Design review of a minibinder against a Paenibacillus pyridoxamine 5'-phosphate oxidase family protein

The starting design was a 91-residue minibinder that sat against its target mainly through its second helix and first strand. The target was a pyridoxamine 5'-phosphate oxidase family protein from Paenibacillus, possibly a single domain of it. All structures and binding changes described here were computed by a predictive model, not measured.

Target sequence: MTETTTVLSDSLLNQLKKDPFALLHTADAKDGSPTSDAISWIWPDSNERLRFGLDARSRLIANLKEKPEVCVTLFAPGTVQSLYGHVSCVTESLEAVPFQIACYEMKIESIKDAMFHGGRLCVIPEFEITYDKRAADKLDGQVFAAIRKA

Starting binder sequence: SNNLSEEDLAQIEEIAKEVLKVIGISDDSLLLPIKTNLVYIIEEAEEIGDPSVEVSMSFEANGETYVLSIKNGIISLSKDGKVLKRIPFKR

Predicted complex (target, then binder):
Amino acid sequence: MTETTTVLSDSLLNQLKKDPFALLHTADAKDGSPTSDAISWIWPDSNERLRFGLDARSRLIANLKEKPEVCVTLFAPGTVQSLYGHVSCVTESLEAVPFQIACYEMKIESIKDAMFHGGRLCVIPEFEITYDKRAADKLDGQVFAAIRKA
Amino acid sequence: SNNLSEEDLAQIEEIAKEVLKVIGISDDSLLLPIKTNLVYIIEEAEEIGDPSVEVSMSFEANGETYVLSIKNGIISLSKDGKVLKRIPFKR
């Protein structure tokens, strides 16, 4: 009997809370083509559920409404992790944020080590904000607080 | 703080679209950063309580740095110290 991993390790969970960044893979709403988007409004609500804050204008909304099966890529020390599951809408508009930002929730159904054999990830990708840091910090704070309360 | 009305946010949306038009970008990807700067310069200006004090925040677009500021109820978009557009913000 083969066991399926369906929960985040404590280290991945803590990494997401400290440095939220992932790739979200969806099917294009029109033609079903695989698509990938970098996201930073990602919160591990538990070790088996992720929440995403998505701008209401994002193409991801249409993709998720058409096909809720998704993959999330996490980059961690030594490894690349693929999380598979289904999403559902928690709300179309988070409260206490200045813009319309939807919240979706993913139930993790399986986790796969996606690192190729003979390799290990030696650097985790980082990003920088291209607008005012004070503004970004305030918006991020409001969005994550709203995600956790939704 | 939390004193921006739905009318204020709608006005901010329209100003952000005008900013995109002035800098020649049709891509909606910058709409959120621009609106965010606008919300928080207005919030900071209200916390200061003196409209003659300029409050500004920057953003990047196509490798260029732009500044959004508010002073005496007028929002200004500038680049390299030169004002590109002035737009009143009415409350």

Along the binder's second helix, Leu32, Pro33, Thr36, Val39 and Tyr40 covered a largely nonpolar surface formed by the target's Trp41, Pro98, Phe99, Tyr131, Ala135 and Leu139. Further along that helix, Glu44 formed a salt bridge with target Arg134. The binder's first strand ran beside a target loop, with Ser58 and Glu60 making backbone hydrogen bonds to target Asp132 and Thr130, respectively. Target Arg57 paired with Glu13 in the binder's first helix, but also lay near the positive charges of binder Lys17 and Lys35. Each step made one or more swaps in the current lead, meaning the best binder design up to that point.

Step 1. With Leu9Met + Lys17His in place, predicted binding was about the same as for the starting design. In the first helix, Leu9 had rested on target Pro98, whereas methionine lay against Phe99. His17 removed a like-charge approach to target Arg57 and made no lasting contact of its own. Elsewhere the binder gained some packing, but its losses included the Glu44 salt bridge and the hydrogen bond from Tyr40 to target Gln142. Gains and losses may have cancelled, and neither swap was kept.

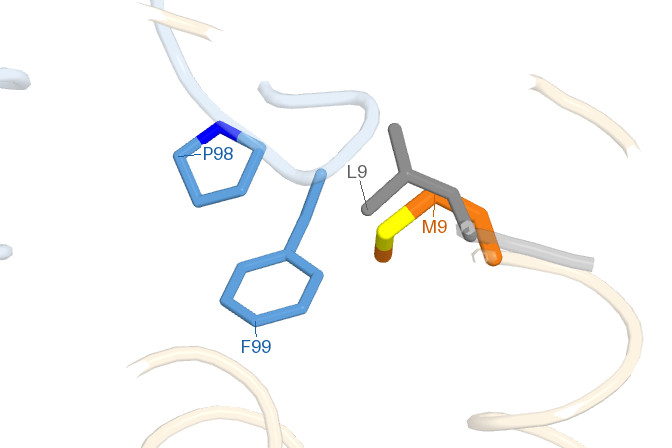
Leu9Met beside target Pro98 and Phe99, with the old side chain in gray, the new one in orange and target residues in blue. Each close-up shows one of several predicted models, with close polar atoms joined by dashes; some don't hold up in repeat predictions, and the text doesn't count them.

Step 2. The Glu43Asp variant was predicted to bind more tightly than the current lead, and replaced it. Glu43, in the second helix, had only grazed target Lys138, and the shorter aspartate had no consistent partner, so direct contacts did not explain the gain. The benefit may have come through the binder's strand, where Ser56 and Ser58 gained hydrogen bonds to target Arg134 and Asp132, and Met57 reached target Ala135. Binder Lys17 also ceased to crowd target Arg57, although Leu32 lost contact with target Trp41.

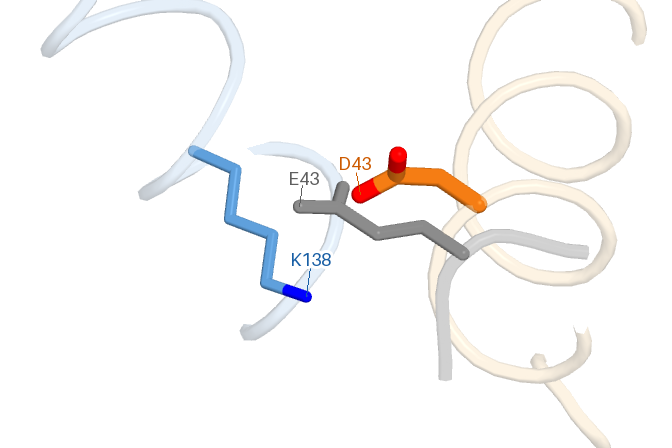
Glu43Asp shown with target Lys138.

Step 3. Carrying Pro33Tyr + Glu60Gln, the binder was expected to bind far less readily than the current lead. Pro33 had sat against target Tyr131, while Glu60 had packed and paired its backbone with target Thr130. The variant could not be placed reliably on the target, leaving its new contacts unknown. A bulky tyrosine may not have fitted where the compact proline lay, but the effects of the two swaps could not be separated. Both were dropped.

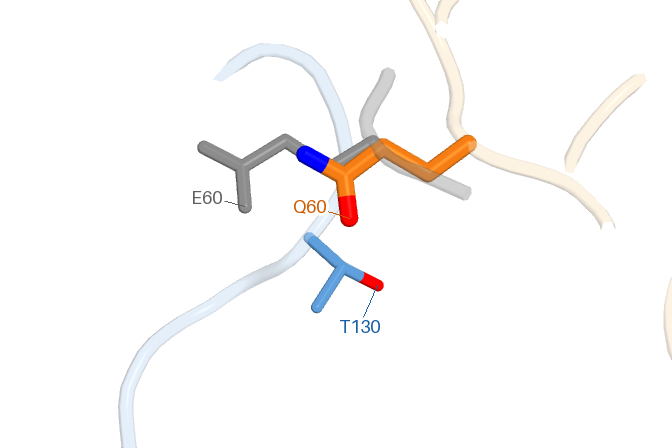
Glu60Gln shown with target Thr130.

Step 4. Lys35Leu + Glu44Gly left the binder's modelled hold on the target looser than that of the current lead. Lys35 had leaned on target Phe99 despite the nearby charge of Arg57, and Glu44 had paired with target Arg134. No dependable bound arrangement emerged for the variant. Glycine cannot form that salt bridge and tends to destabilize helices, which may have outweighed any relief of repulsion at position 35, though the leucine could also have contributed. The pair was not kept.

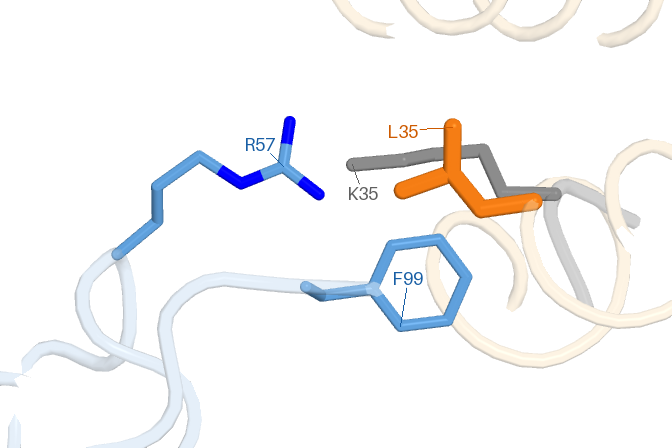
Lys35Leu shown with target Arg57 and Phe99.

Step 5. The computed interaction between the target and the Ser56Ala variant was essentially unaffected. Both serine and alanine at this strand position made a backbone hydrogen bond to target Arg134. Because the bond survived removal of the hydroxyl, the serine side chain probably added little. The current lead retained Ser56.

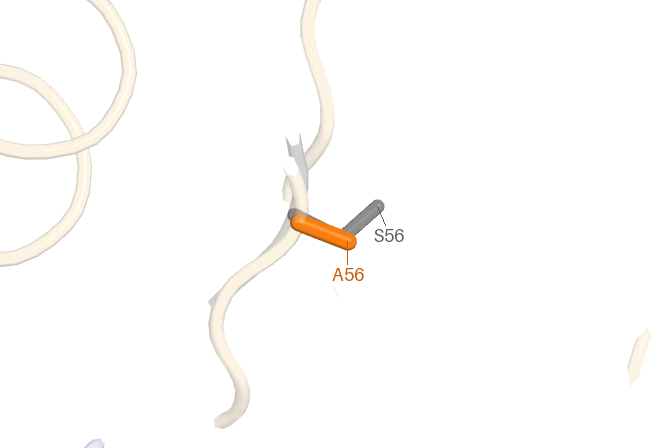
Ser56Ala, with no target residue near enough to be drawn.

Step 6. With Val39Tyr in place, predicted binding was far stronger than for the current lead, and the swap was carried forward alongside Glu43Asp. Old and new residues touched the same target pair, Pro98 and Phe99, from the second helix. An aromatic ring offers a broader face to proline and phenylalanine than valine does, so fuller coverage of this loop was a plausible cause. The gain came even though binder Thr36 and Tyr40 lost their packing against target Phe99 and Gln142, respectively.

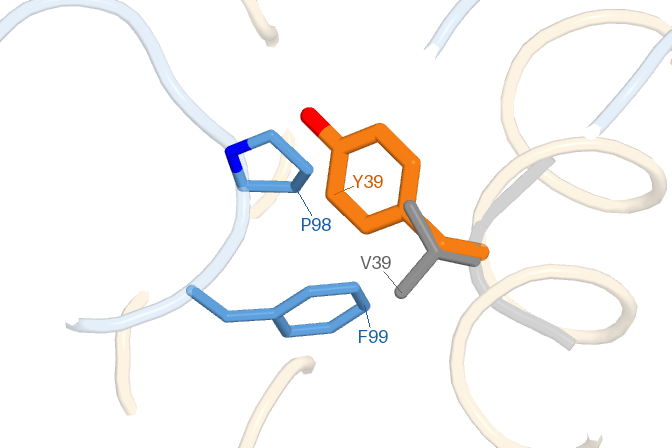
Val39Tyr shown with target Pro98 and Phe99.

Step 7. The Glu44Arg variant was expected to bind far less tightly than the current lead and was set aside. By this stage Glu44 formed salt bridges with target Arg134 and Lys138, whereas arginine found no stable partner. Reversing the charge probably turned attraction to this basic patch into repulsion. Binder Leu31 and Leu32 picked up packing elsewhere, but Lys17 again approached target Arg57, and Ser58 lost a hydrogen bond to target Asp132.

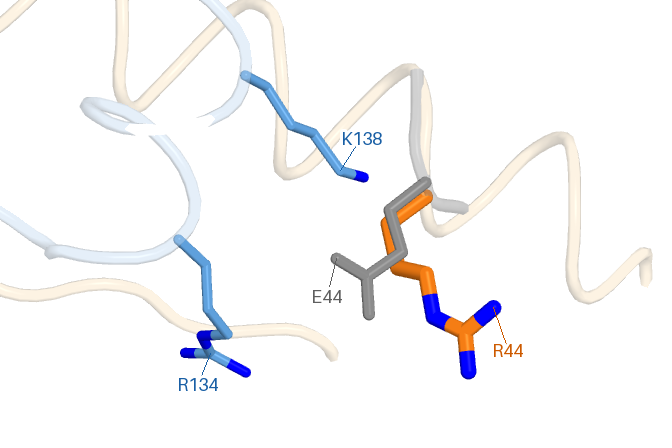
Glu44Arg shown with target Arg134 and Lys138.

Step 8. Given Tyr39Ser + Ser58His, the binder was predicted to engage the target far less readily, so the current lead stood. Ser39 still reached target Phe99 but no longer covered Pro98. His58 preserved the backbone pairing with target Asp132, while exchanging serine's additional hydrogen bond for packing. The binder also lost the Glu44 bridge to target Arg134 and the Tyr40 contacts with target Leu139 and Gln142. Removal of the ring at position 39 was a likely contributor in light of step 6, although neither swap was tested alone.

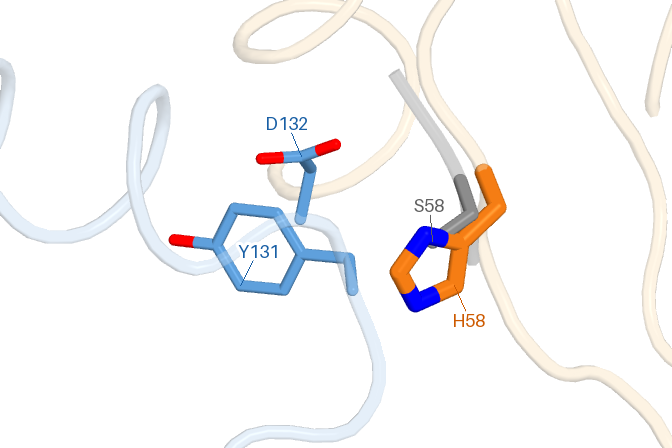
Ser58His shown with target Tyr131 and Asp132.

Step 9. Glu44Trp loosened the binder's predicted hold relative to the current lead and was not adopted. Tryptophan lay against target Arg134 but could not replace the salt bridges to that residue and Lys138. The setback was smaller than with arginine, which suggested that this site preferred a negative charge, made do with a neutral ring and was least suited to a positive charge.

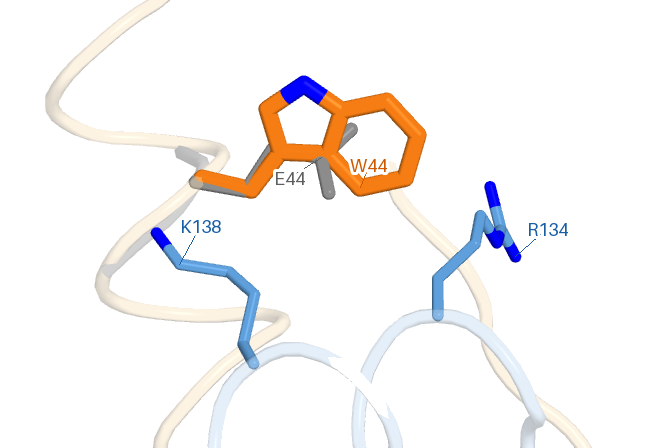
Glu44Trp shown with target Arg134 and Lys138.

Step 10. For the Asn2Ile variant, the modelled interaction with the target was about unchanged. Asn2, in a loop at the start of the binder, had only brushed target Val97, Pro98 and Gln142, and isoleucine settled against none of them. The position was probably too peripheral for a hydrophobic side chain to help, and Asn2 stayed.

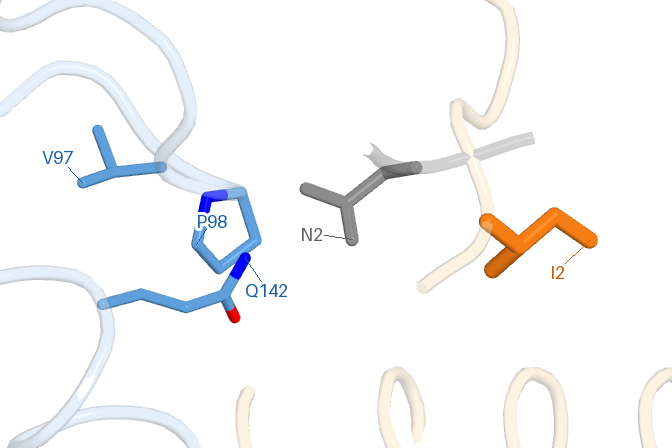
Asn2Ile shown with target Val97, Pro98 and Gln142.

Step 11. With Glu60Asp in place, computed binding was about level with the current lead. The shorter acid preserved both the packing and the backbone hydrogen bond with target Thr130. As at position 56, the strand seemed to rely more on its main chain than on the exact side chain. The swap was not carried forward.

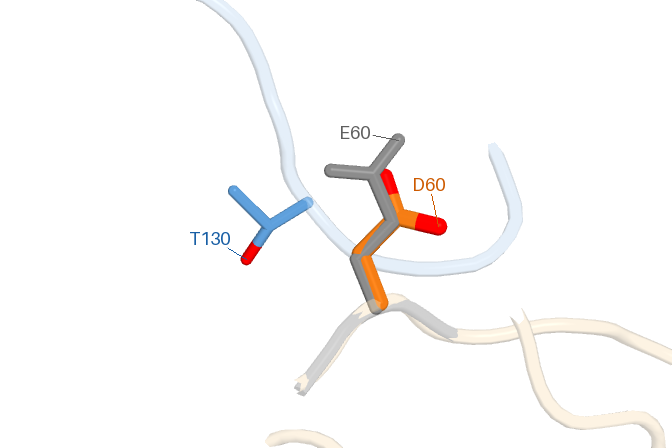
Glu60Asp shown with target Thr130.

Step 12. The Tyr40Phe + Ile41Met variant was predicted to bind far more tightly and became the current lead. Phe40 gave up the hydrogen bond to target Gln142 but packed against that residue and Pro98, while still touching Ala135, Lys138 and Leu139. Neighbouring position 41 in the binder's second helix had no persistent target contact before or after. Binder Asn37 gained a hydrogen bond to the backbone of target Asp132, Leu32 reached target Asp55, and Glu44 lost its bridge to target Lys138. Removing the hydroxyl may have let the ring settle better into a mostly nonpolar site, but an indirect contribution from Met41 could not be excluded.

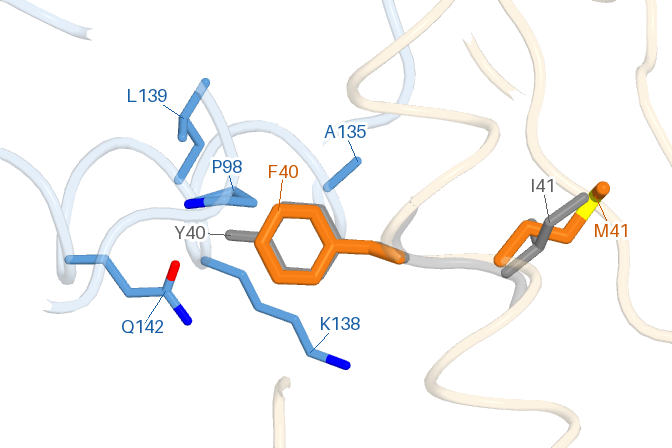
Tyr40Phe + Ile41Met shown with target Pro98, Ala135, Lys138, Leu139 and Gln142.

Step 13. Bearing Asn37Tyr, the binder was expected to bind far less readily than the current lead. From the second helix, Asn37 had rested on target Tyr131 and hydrogen-bonded to the backbone of Asp132. The variant had no trustworthy placement on the target. Tyrosine was probably too large for the space and unable to reproduce the geometry of the small amide, and the asparagine was retained.

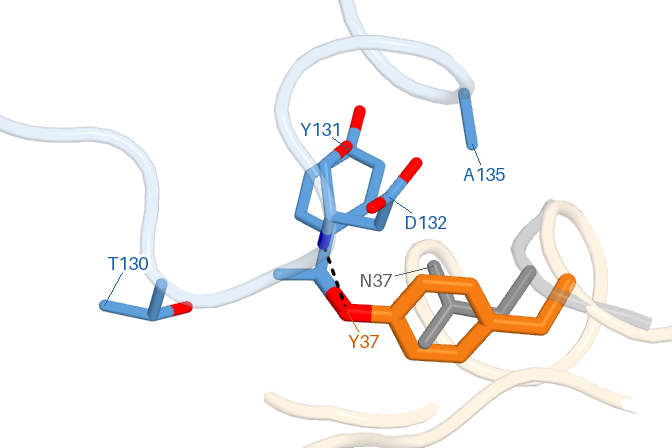
Asn37Tyr shown with target Thr130, Tyr131, Asp132 and Ala135.

Step 14. Leu9Ile left the predicted hold on the target much as it was. In the current lead, Leu9 only skimmed target Pro98 and Phe99, and isoleucine made steadier contact with Phe99 without evident benefit. Together with the methionine in step 1, this suggested that similar nonpolar residues were about interchangeable here. Leu9 remained.

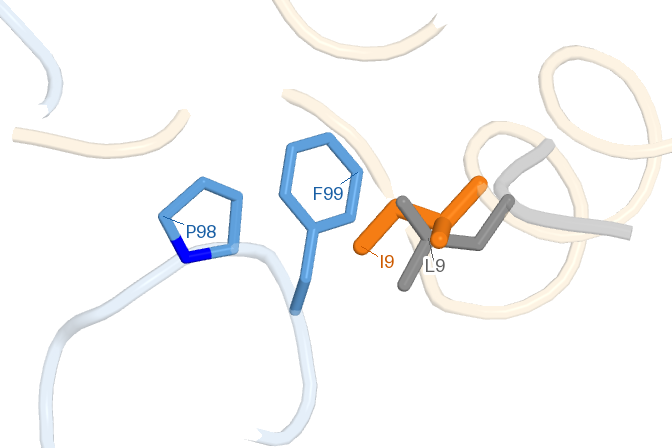
Leu9Ile shown with target Pro98 and Phe99.

Step 15. The modelled interaction between the target and the Phe40Pro + Glu60Met variant suffered badly, and both swaps were discarded. Phe40 had sat between target Pro98 and the helix bearing Ala135, Lys138, Leu139 and Gln142, while Glu60 had paired with the backbone of target Thr130. The variant's position was too uncertain to assign contacts. Proline was the likelier cause, since it removed the ring and tends to disrupt a helix from within, but the share due to Met60 was unknown.

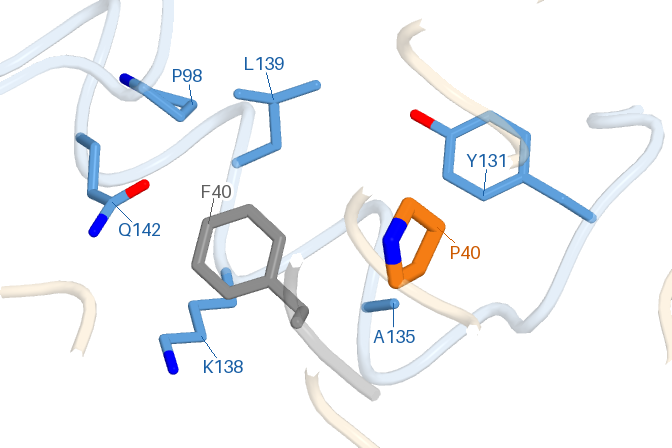
Phe40Pro shown with target Pro98, Tyr131, Ala135, Lys138, Leu139 and Gln142.

The best design overall came from step 12 and carried Val39Tyr + Tyr40Phe + Ile41Met + Glu43Asp. It was predicted to bind far better than the starting design, and its interface was modelled with confidence.

Final binder sequence: SNNLSEEDLAQIEEIAKEVLKVIGISDDSLLLPIKTNLYFMIDEAEEIGDPSVEVSMSFEANGETYVLSIKNGIISLSKDGKVLKRIPFKR

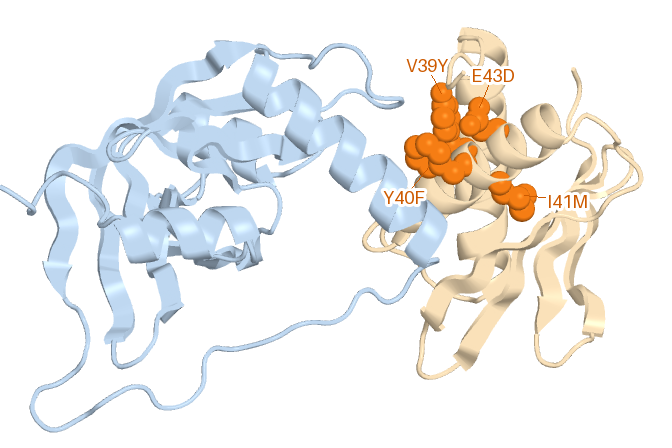
The whole final complex, with the target in pale blue, the binder in pale orange and the side chains that differ from the start as orange spheres.

The predictions favored a binder whose second helix presented aromatic rings to the target's nonpolar surface: tyrosine at 39 over target Pro98 and Phe99, and phenylalanine at 40, introduced together with Met41, between target Pro98 and the adjacent helix. They also favored a small amide at 37 beside the backbone of target Asp132, aspartate over glutamate at 43, and an acid at 44 facing target Arg134. Binder Leu32, Pro33, Lys35 and Thr36 completed the helix's packing, and Glu13 paired with target Arg57, although none of these was varied alone.

On the strand, the favored designs kept backbone hydrogen bonds from binder positions 56, 58 and 60 to target Arg134, Asp132 and Thr130, with binder Met57 and Phe59 packing between them. Modest swaps at 56 and 60 made little predicted difference, as did those at peripheral positions 2 and 9. The predictions argued against a positive or bulky neutral residue at 44 and a large ring at 37. On the less direct evidence of paired swaps, they also argued against shrinking residue 39, enlarging residue 33, or placing proline at 40 or glycine at 44.